Student: The target is a YaeQ family protein from Neptunomonas.

Target sequence: MALKPTIYKVELQLVDMNRDIYTGCKLTLALHPSETQERMMVRLMAFGLNYHPGLQFCKGLSATDEADLWEVAPDGQVHHWIEVGQASADRIRKGVSRSPKVSLYAYGRESDIWWSRSQEAFKALPRVEVWQFNNEQTAQLPALVGRNMSITMTITGNEIYLNQNDLQLTLAFERLL

Starting minibinder sequence: QEDKFEILYNFLQEQAKKSKGKTGKIFKIFAEELKKNGNDKDILKALKKFIKEFLKYVKKKKK

The predicted pose of the binder on its target:
Amino acid sequence: MALKPTIYKVELQLVDMNRDIYTGCKLTLALHPSETQERMMVRLMAFGLNYHPGLQFCKGLSATDEADLWEVAPDGQVHHWIEVGQASADRIRKGVSRSPKVSLYAYGRESDIWWSRSQEAFKALPRVEVWQFNNEQTAQLPALVGRNMSITMTITGNEIYLNQNDLQLTLAFERLL
Amino acid sequence: QEDKFEILYNFLQEQAKKSKGKTGKIFKIFAEELKKNGNDKDILKALKKFIKEFLKYVKKKKK
């Protein structure tokens, strides 16, 4: 029996200068018992980078047939399957079978090693994007966490600027595939 | 259009408040230009381009 997730509320002001999207979102993030605060916040970053009215956080780690996030069309079909972390190629292949577009946002101290070992498997898959966040910067993301977060997320070029009260963080991302 | 520009406007005003000297004044100018001329598609396009470039400049100066 799994422990209960911890619930966080996020008021997100998204200023995406790359896609010309300016919107406010009220979100609920469930921190799963096996999940770090860093991973939860990387899910929030992926949400902002891929914002769409149909984009949603999935129900969690107990559902092996769910992404970390997905964009669902009005007809119920998955249009975008999004994973965070150092996912296996088998996991991403599952996403490819369920969605016309799959994106992976890798992060963490050993993500360079993970990519060096995994990239040929990902390159063999159709319709897959792979991105990597700067590892030192994702490690700082837990500093934003609180029961009721109010975050301004500004996206321009290959950088995200995060502001909450007096705290300012920067998060760089780059395309690997 | 009102909600879209309101969020960008508020962002620019917050940047102006948190920035000193000329940087703060420039963010304020962007906010006022957005308010005054944001309904003109050509001006809005140019303004967004200037905002984007200025954000890159400010980032380099503050790092």

All structures and binding outcomes here are predictions from a modelled interface, not measurements. How does the binder fare in the first trial, F11A+L44F+I51V?

Tutor: It is expected to be a weaker binder, so the starting design remains the parent sequence. There, F11 rests against target V15, T152 and T154, I51 touches target M17, and L44 has no steady partner. The variant cannot be placed reliably, leaving the cause unresolved.

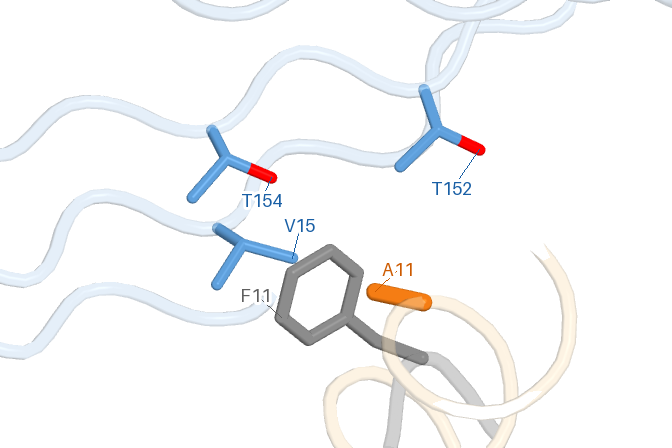
F11A beside target V15, T152 and T154, with the old side chain gray, the new one orange and target residues blue. Throughout, dashed lines are the polar contacts of just the one model drawn; some don't hold up in repeat predictions, and the text doesn't count them.

Student: What about L8F+K18P?

Tutor: The predicted effect is negative. In the parent sequence, L8 lies against target Y22 and K18 hydrogen-bonds to the backbone of target N165. The new pose is uncertain, but proline cannot donate that bond and may disturb the first helix.

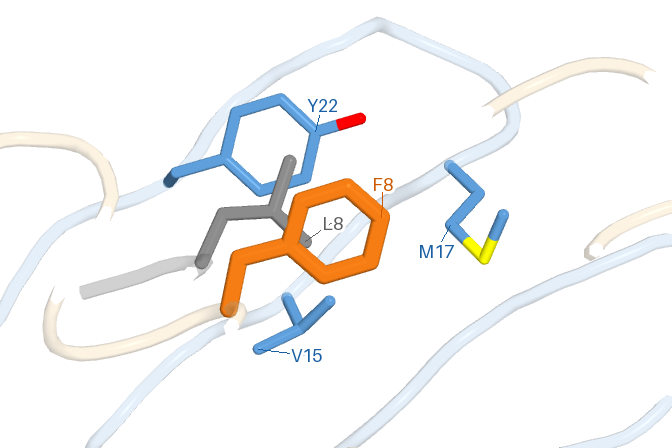
L8F near target V15, M17 and Y22.

Student: And F11A+K18N?

Tutor: The modelled interaction gets stronger, and this becomes the parent sequence. N18 keeps the backbone bond to target N165, adds a hydrogen bond to target N163 and touches target Q168. Its short amide, both donor and acceptor, plausibly suits this polar patch. A11 retains only target V15, while binder E14 gains target T152 and N163, and binder K4 loses its salt bridge to target D20. Neither replacement can be credited alone.

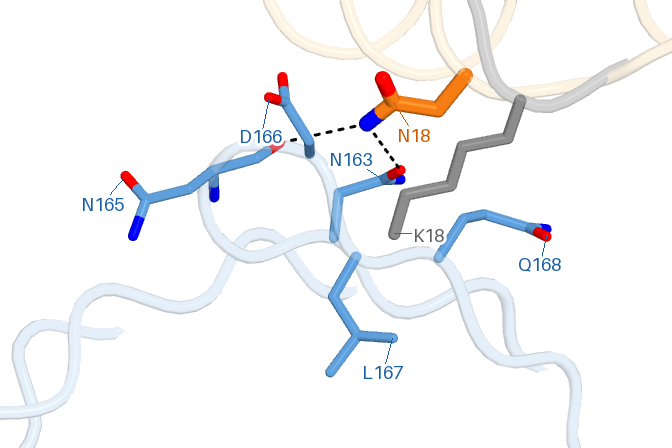
K18N near target N163, N165 and Q168, with the old binder laid onto the new pose.

Student: What does E14Q do?

Tutor: It is predicted to be beneficial and is carried forward. Like glutamate, glutamine hydrogen-bonds to target T152 and leans on target N163, so the contacts don't explain the gain. Removing a negative charge may help.

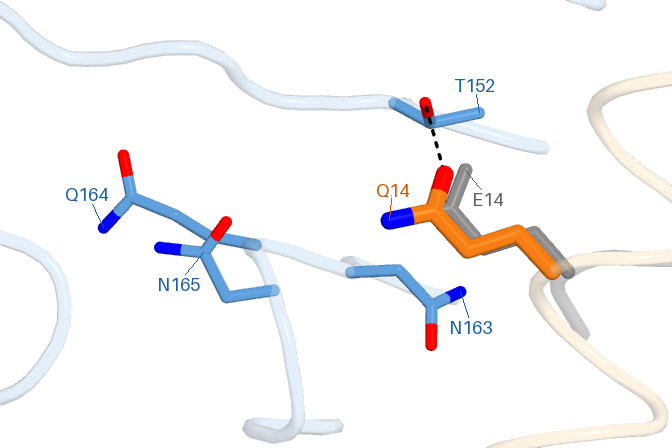
E14Q beside target T152 and N163.

Student: How about L8K+A11M+Q15F+N18L?

Tutor: Expect a much weaker binder. No reliable pose emerges, but F15 and L18 cannot reproduce the side-chain hydrogen bonds that Q15 and N18 make to target N163. Lysine also brings charge where L8 meets target M17 and Y22, and methionine might crowd target V15.

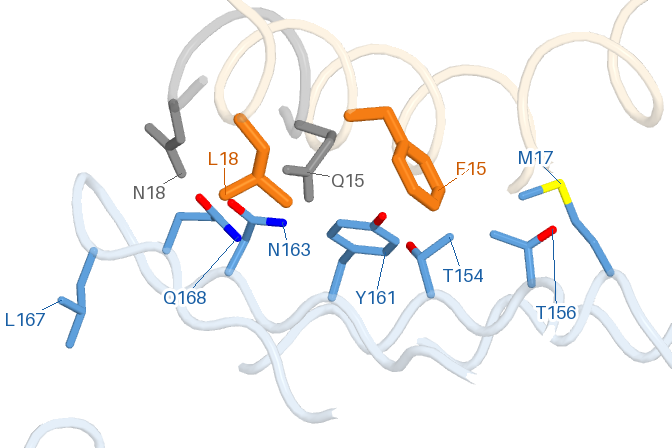
N18L and Q15F near target Y161, N163 and Q168, laid onto the earlier pose.

Student: And K48G+K52Y+L55A, in the third helix?

Tutor: The modelled interaction gets far weaker, and the variant's position is unclear. In the parent sequence, K48 forms a salt bridge with target D20, K52 touches target G157, and L55 meets target Y161. Losing charge pairing and nonpolar surface could both hurt, and glycine may loosen the helix.

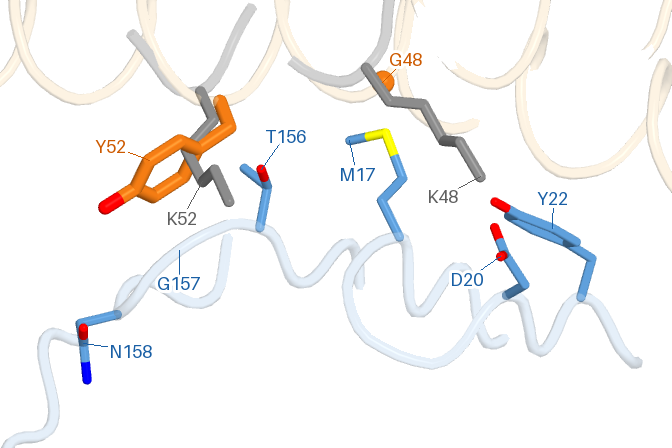
K52Y and K48G near target M17, D20 and G157, laid onto the earlier pose.

Student: What happens with K4E+Q14A+L55F?

Tutor: The predicted effect is strongly positive, and all three enter the parent sequence. Where L55 reaches only target Y161, F55 also covers target T154 and T156, suggesting that a broad ring suits this strand surface. E4 still touches target Y22. A14 stays against target N163 without the hydrogen bond to target T152, so that bond appears dispensable here. The individual contributions remain unknown.

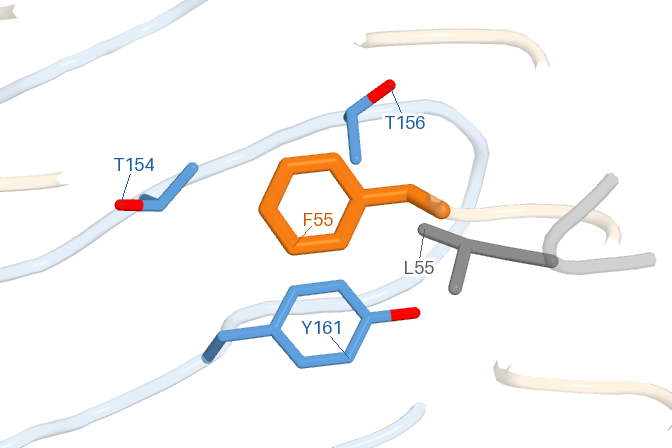
L55F beside target T154, T156 and Y161.

Student: What about A11P+K62Q?

Tutor: That pair is predicted to be strongly deleterious. P11 keeps target V15 and adds target T152, but binder L8 leaves target Y22, and N18 trades its bonds to target N163 and N165 for one to target Q168. Proline within the helix probably distorts it. K62 only grazes the target, and Q62 makes no lasting contact.

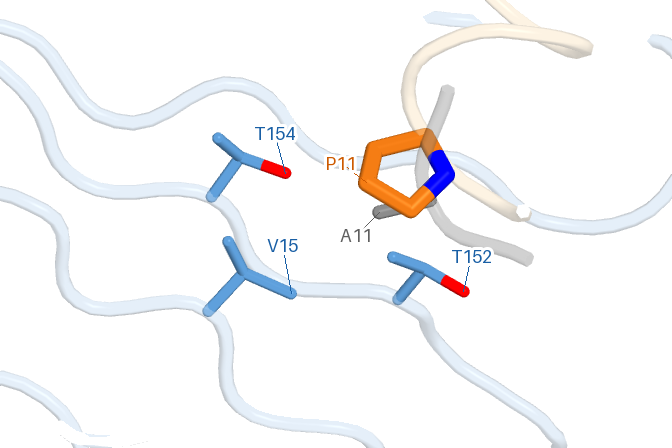
A11P near target V15, T152 and T154.

Student: How does L8S+N18D+F55I fare?

Tutor: It is expected to be a far weaker binder, with no dependable pose. Serine offers target Y22 less nonpolar surface, and isoleucine lacks the ring that meets target Y161. Aspartate cannot donate hydrogen bonds as N18 can, and may repel nearby target D166.

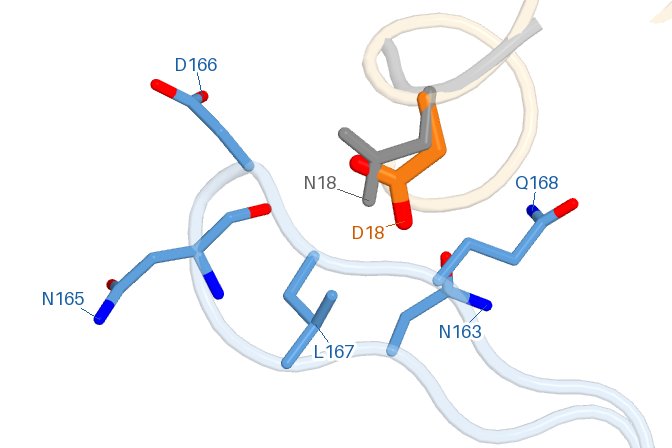
N18D near target N163, N165 and D166, laid onto the earlier pose.

Student: And I7V alone?

Tutor: It is predicted to be neutral, so the parent sequence stays. The smaller valine preserves packing against target Y22 and T23 and adds target Q13, without a clear benefit.

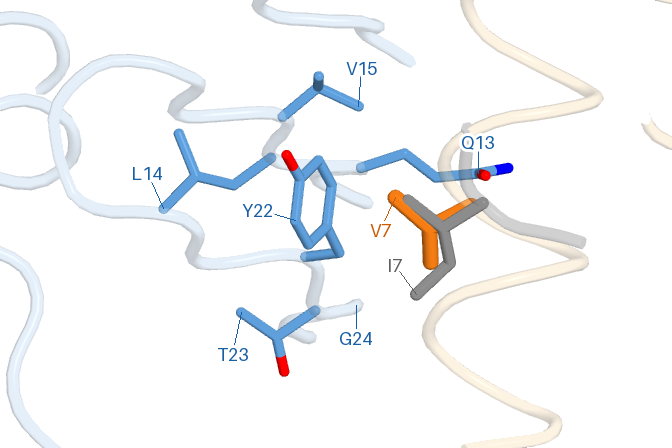
I7V beside target Q13, Y22 and T23.

Student: What about D3E+I7V+L44W+K62R?

Tutor: This is expected to be a stronger binder and becomes the parent sequence. D3, L44 and K62 have little or no steady contact, whereas their replacements all reach the target. The longer E3 hydrogen-bonds to target T23 and the backbone of target G24, W44 rests on target Y22, and R62 forms a salt bridge with target E159. V7 behaves as before. Since it is neutral alone, the gain probably involves the others.

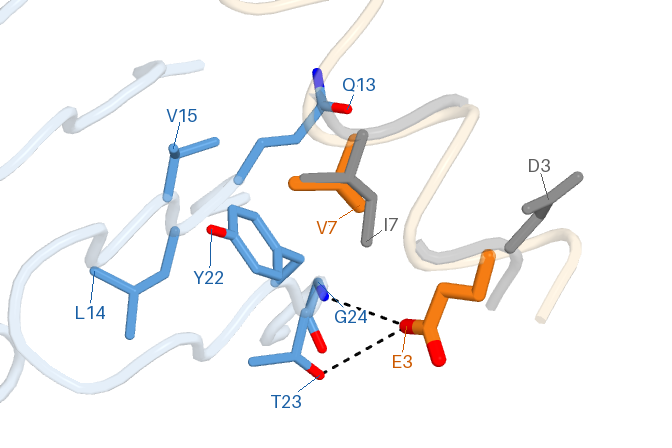
I7V and D3E near target Q13, Y22, T23 and G24.

Student: What does A46E+I51A do?

Tutor: The modelled interaction gets weaker. Position 46 has no steady partner either way, but A51 scarcely reaches target M17, against which I51 packs, and binder K48 loses that methionine too. Reduced nonpolar coverage is a plausible cause.

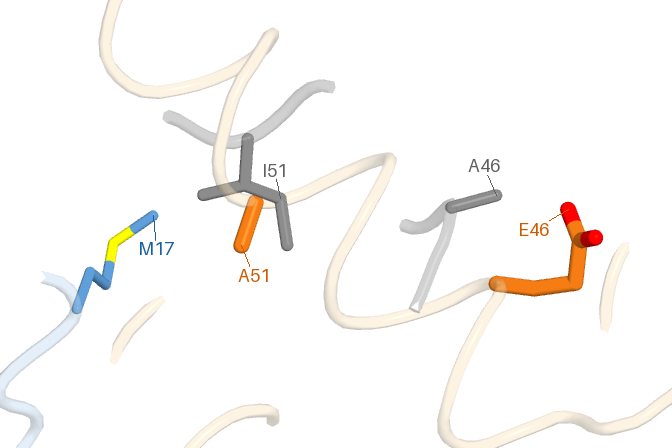
I51A and A46E, shown with target M17.

Student: And the trial with V7L+A14L+F55R?

Tutor: Its predicted effect is strongly negative. L7 keeps the same partners and L14 adds target T152, but R55 loses target T154 and puts a charge where the ring sits in the parent sequence. Binder L8 also loses target V15 and Y22, perhaps because the larger side chains displace the first helix.

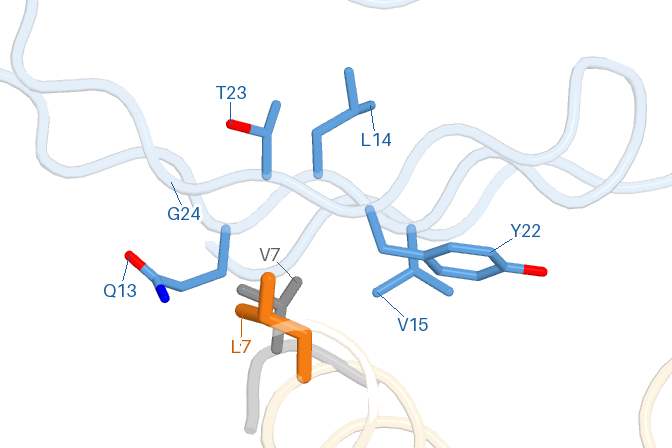
V7L beside target Q13, Y22 and T23.

Student: How about D42A?

Tutor: Predicted binding is essentially unchanged, and the replacement is not kept. Neither side chain steadily touches the target.

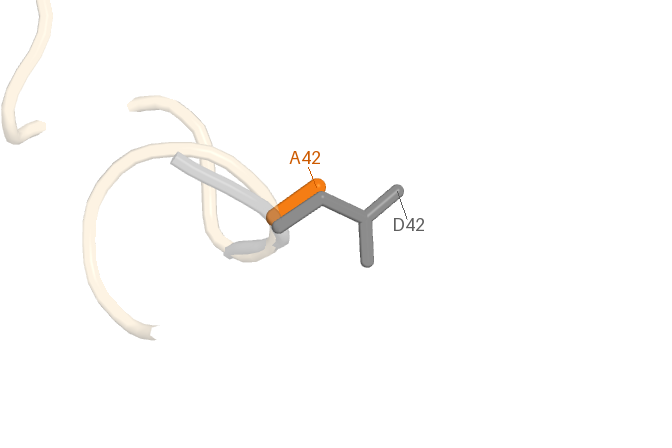
D42A, with no target residue close enough to draw.

Student: What happens with E3W+A14S+F55L+K59A?

Tutor: The combination is predicted to be highly deleterious. W3 touches target T23 and G24 without glutamate's hydrogen bonds, A59 loses lysine's bond to target N158, and binder R62 loses its salt bridge. S14 and L55 keep their positions' packing partners. New bonds from the binder's backbone to target Y161 apparently do not compensate.

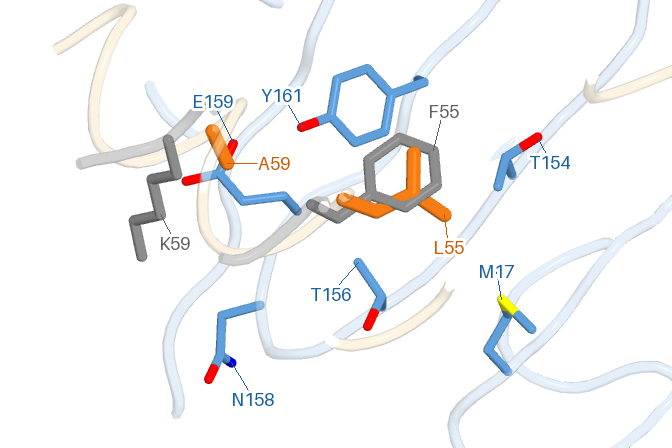
F55L and K59A near target T154, T156, N158, E159 and Y161.

Student: And N10L+F55E+R62Y?

Tutor: The modelled interaction gets much weaker, and no trustworthy pose remains. Leucine cannot make N10's hydrogen bond to target Q13, nor tyrosine R62's salt bridge to target E159. Burying glutamate against target T154, T156 and Y161 would probably also be costly.

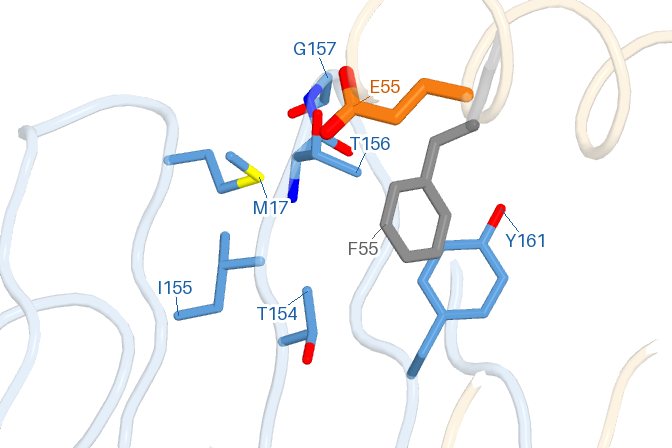
F55E near target T154, T156 and Y161, laid onto the earlier pose.

Student: Which design is best overall?

Tutor: The parent sequence established by D3E+I7V+L44W+K62R, which also carries K4E+F11A+E14A+K18N+L55F relative to the start. It is expected to be a far stronger binder than the starting design, and its interface is modelled with confidence.

Final sequence: QEEEFEVLYNALQAQAKNSKGKTGKIFKIFAEELKKNGNDKDIWKALKKFIKEFFKYVKKKRK

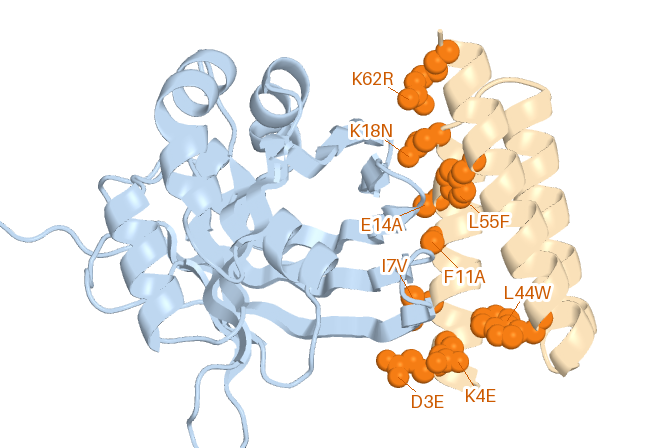
The final complex, with the target pale blue, the binder pale orange and side chains that differ from the start as orange spheres.

Student: What does this target want from a binder?

Tutor: The predictions favor nonpolar packing across its strands, bordered by polar contacts. On the binder, that means aromatic F55 over target T154, T156 and Y161, I51 against target M17, and V7 or I7, L8 and W44 around target Y22. Small alanines at 11 and 14 fit beside target V15 and N163.

Around these, the favored design uses the amides Q15 and N18 at target N163, N10 at target Q13, and E3 at target T23 and G24. Positive K48 and R62 pair with target D20 and E159.

The predictions disfavor variants with proline in the first helix, charge at 55, polar side chains at 8, or leucine or aspartate at 18. Most of these replacements come in combination, so the preferences at single positions remain inferences.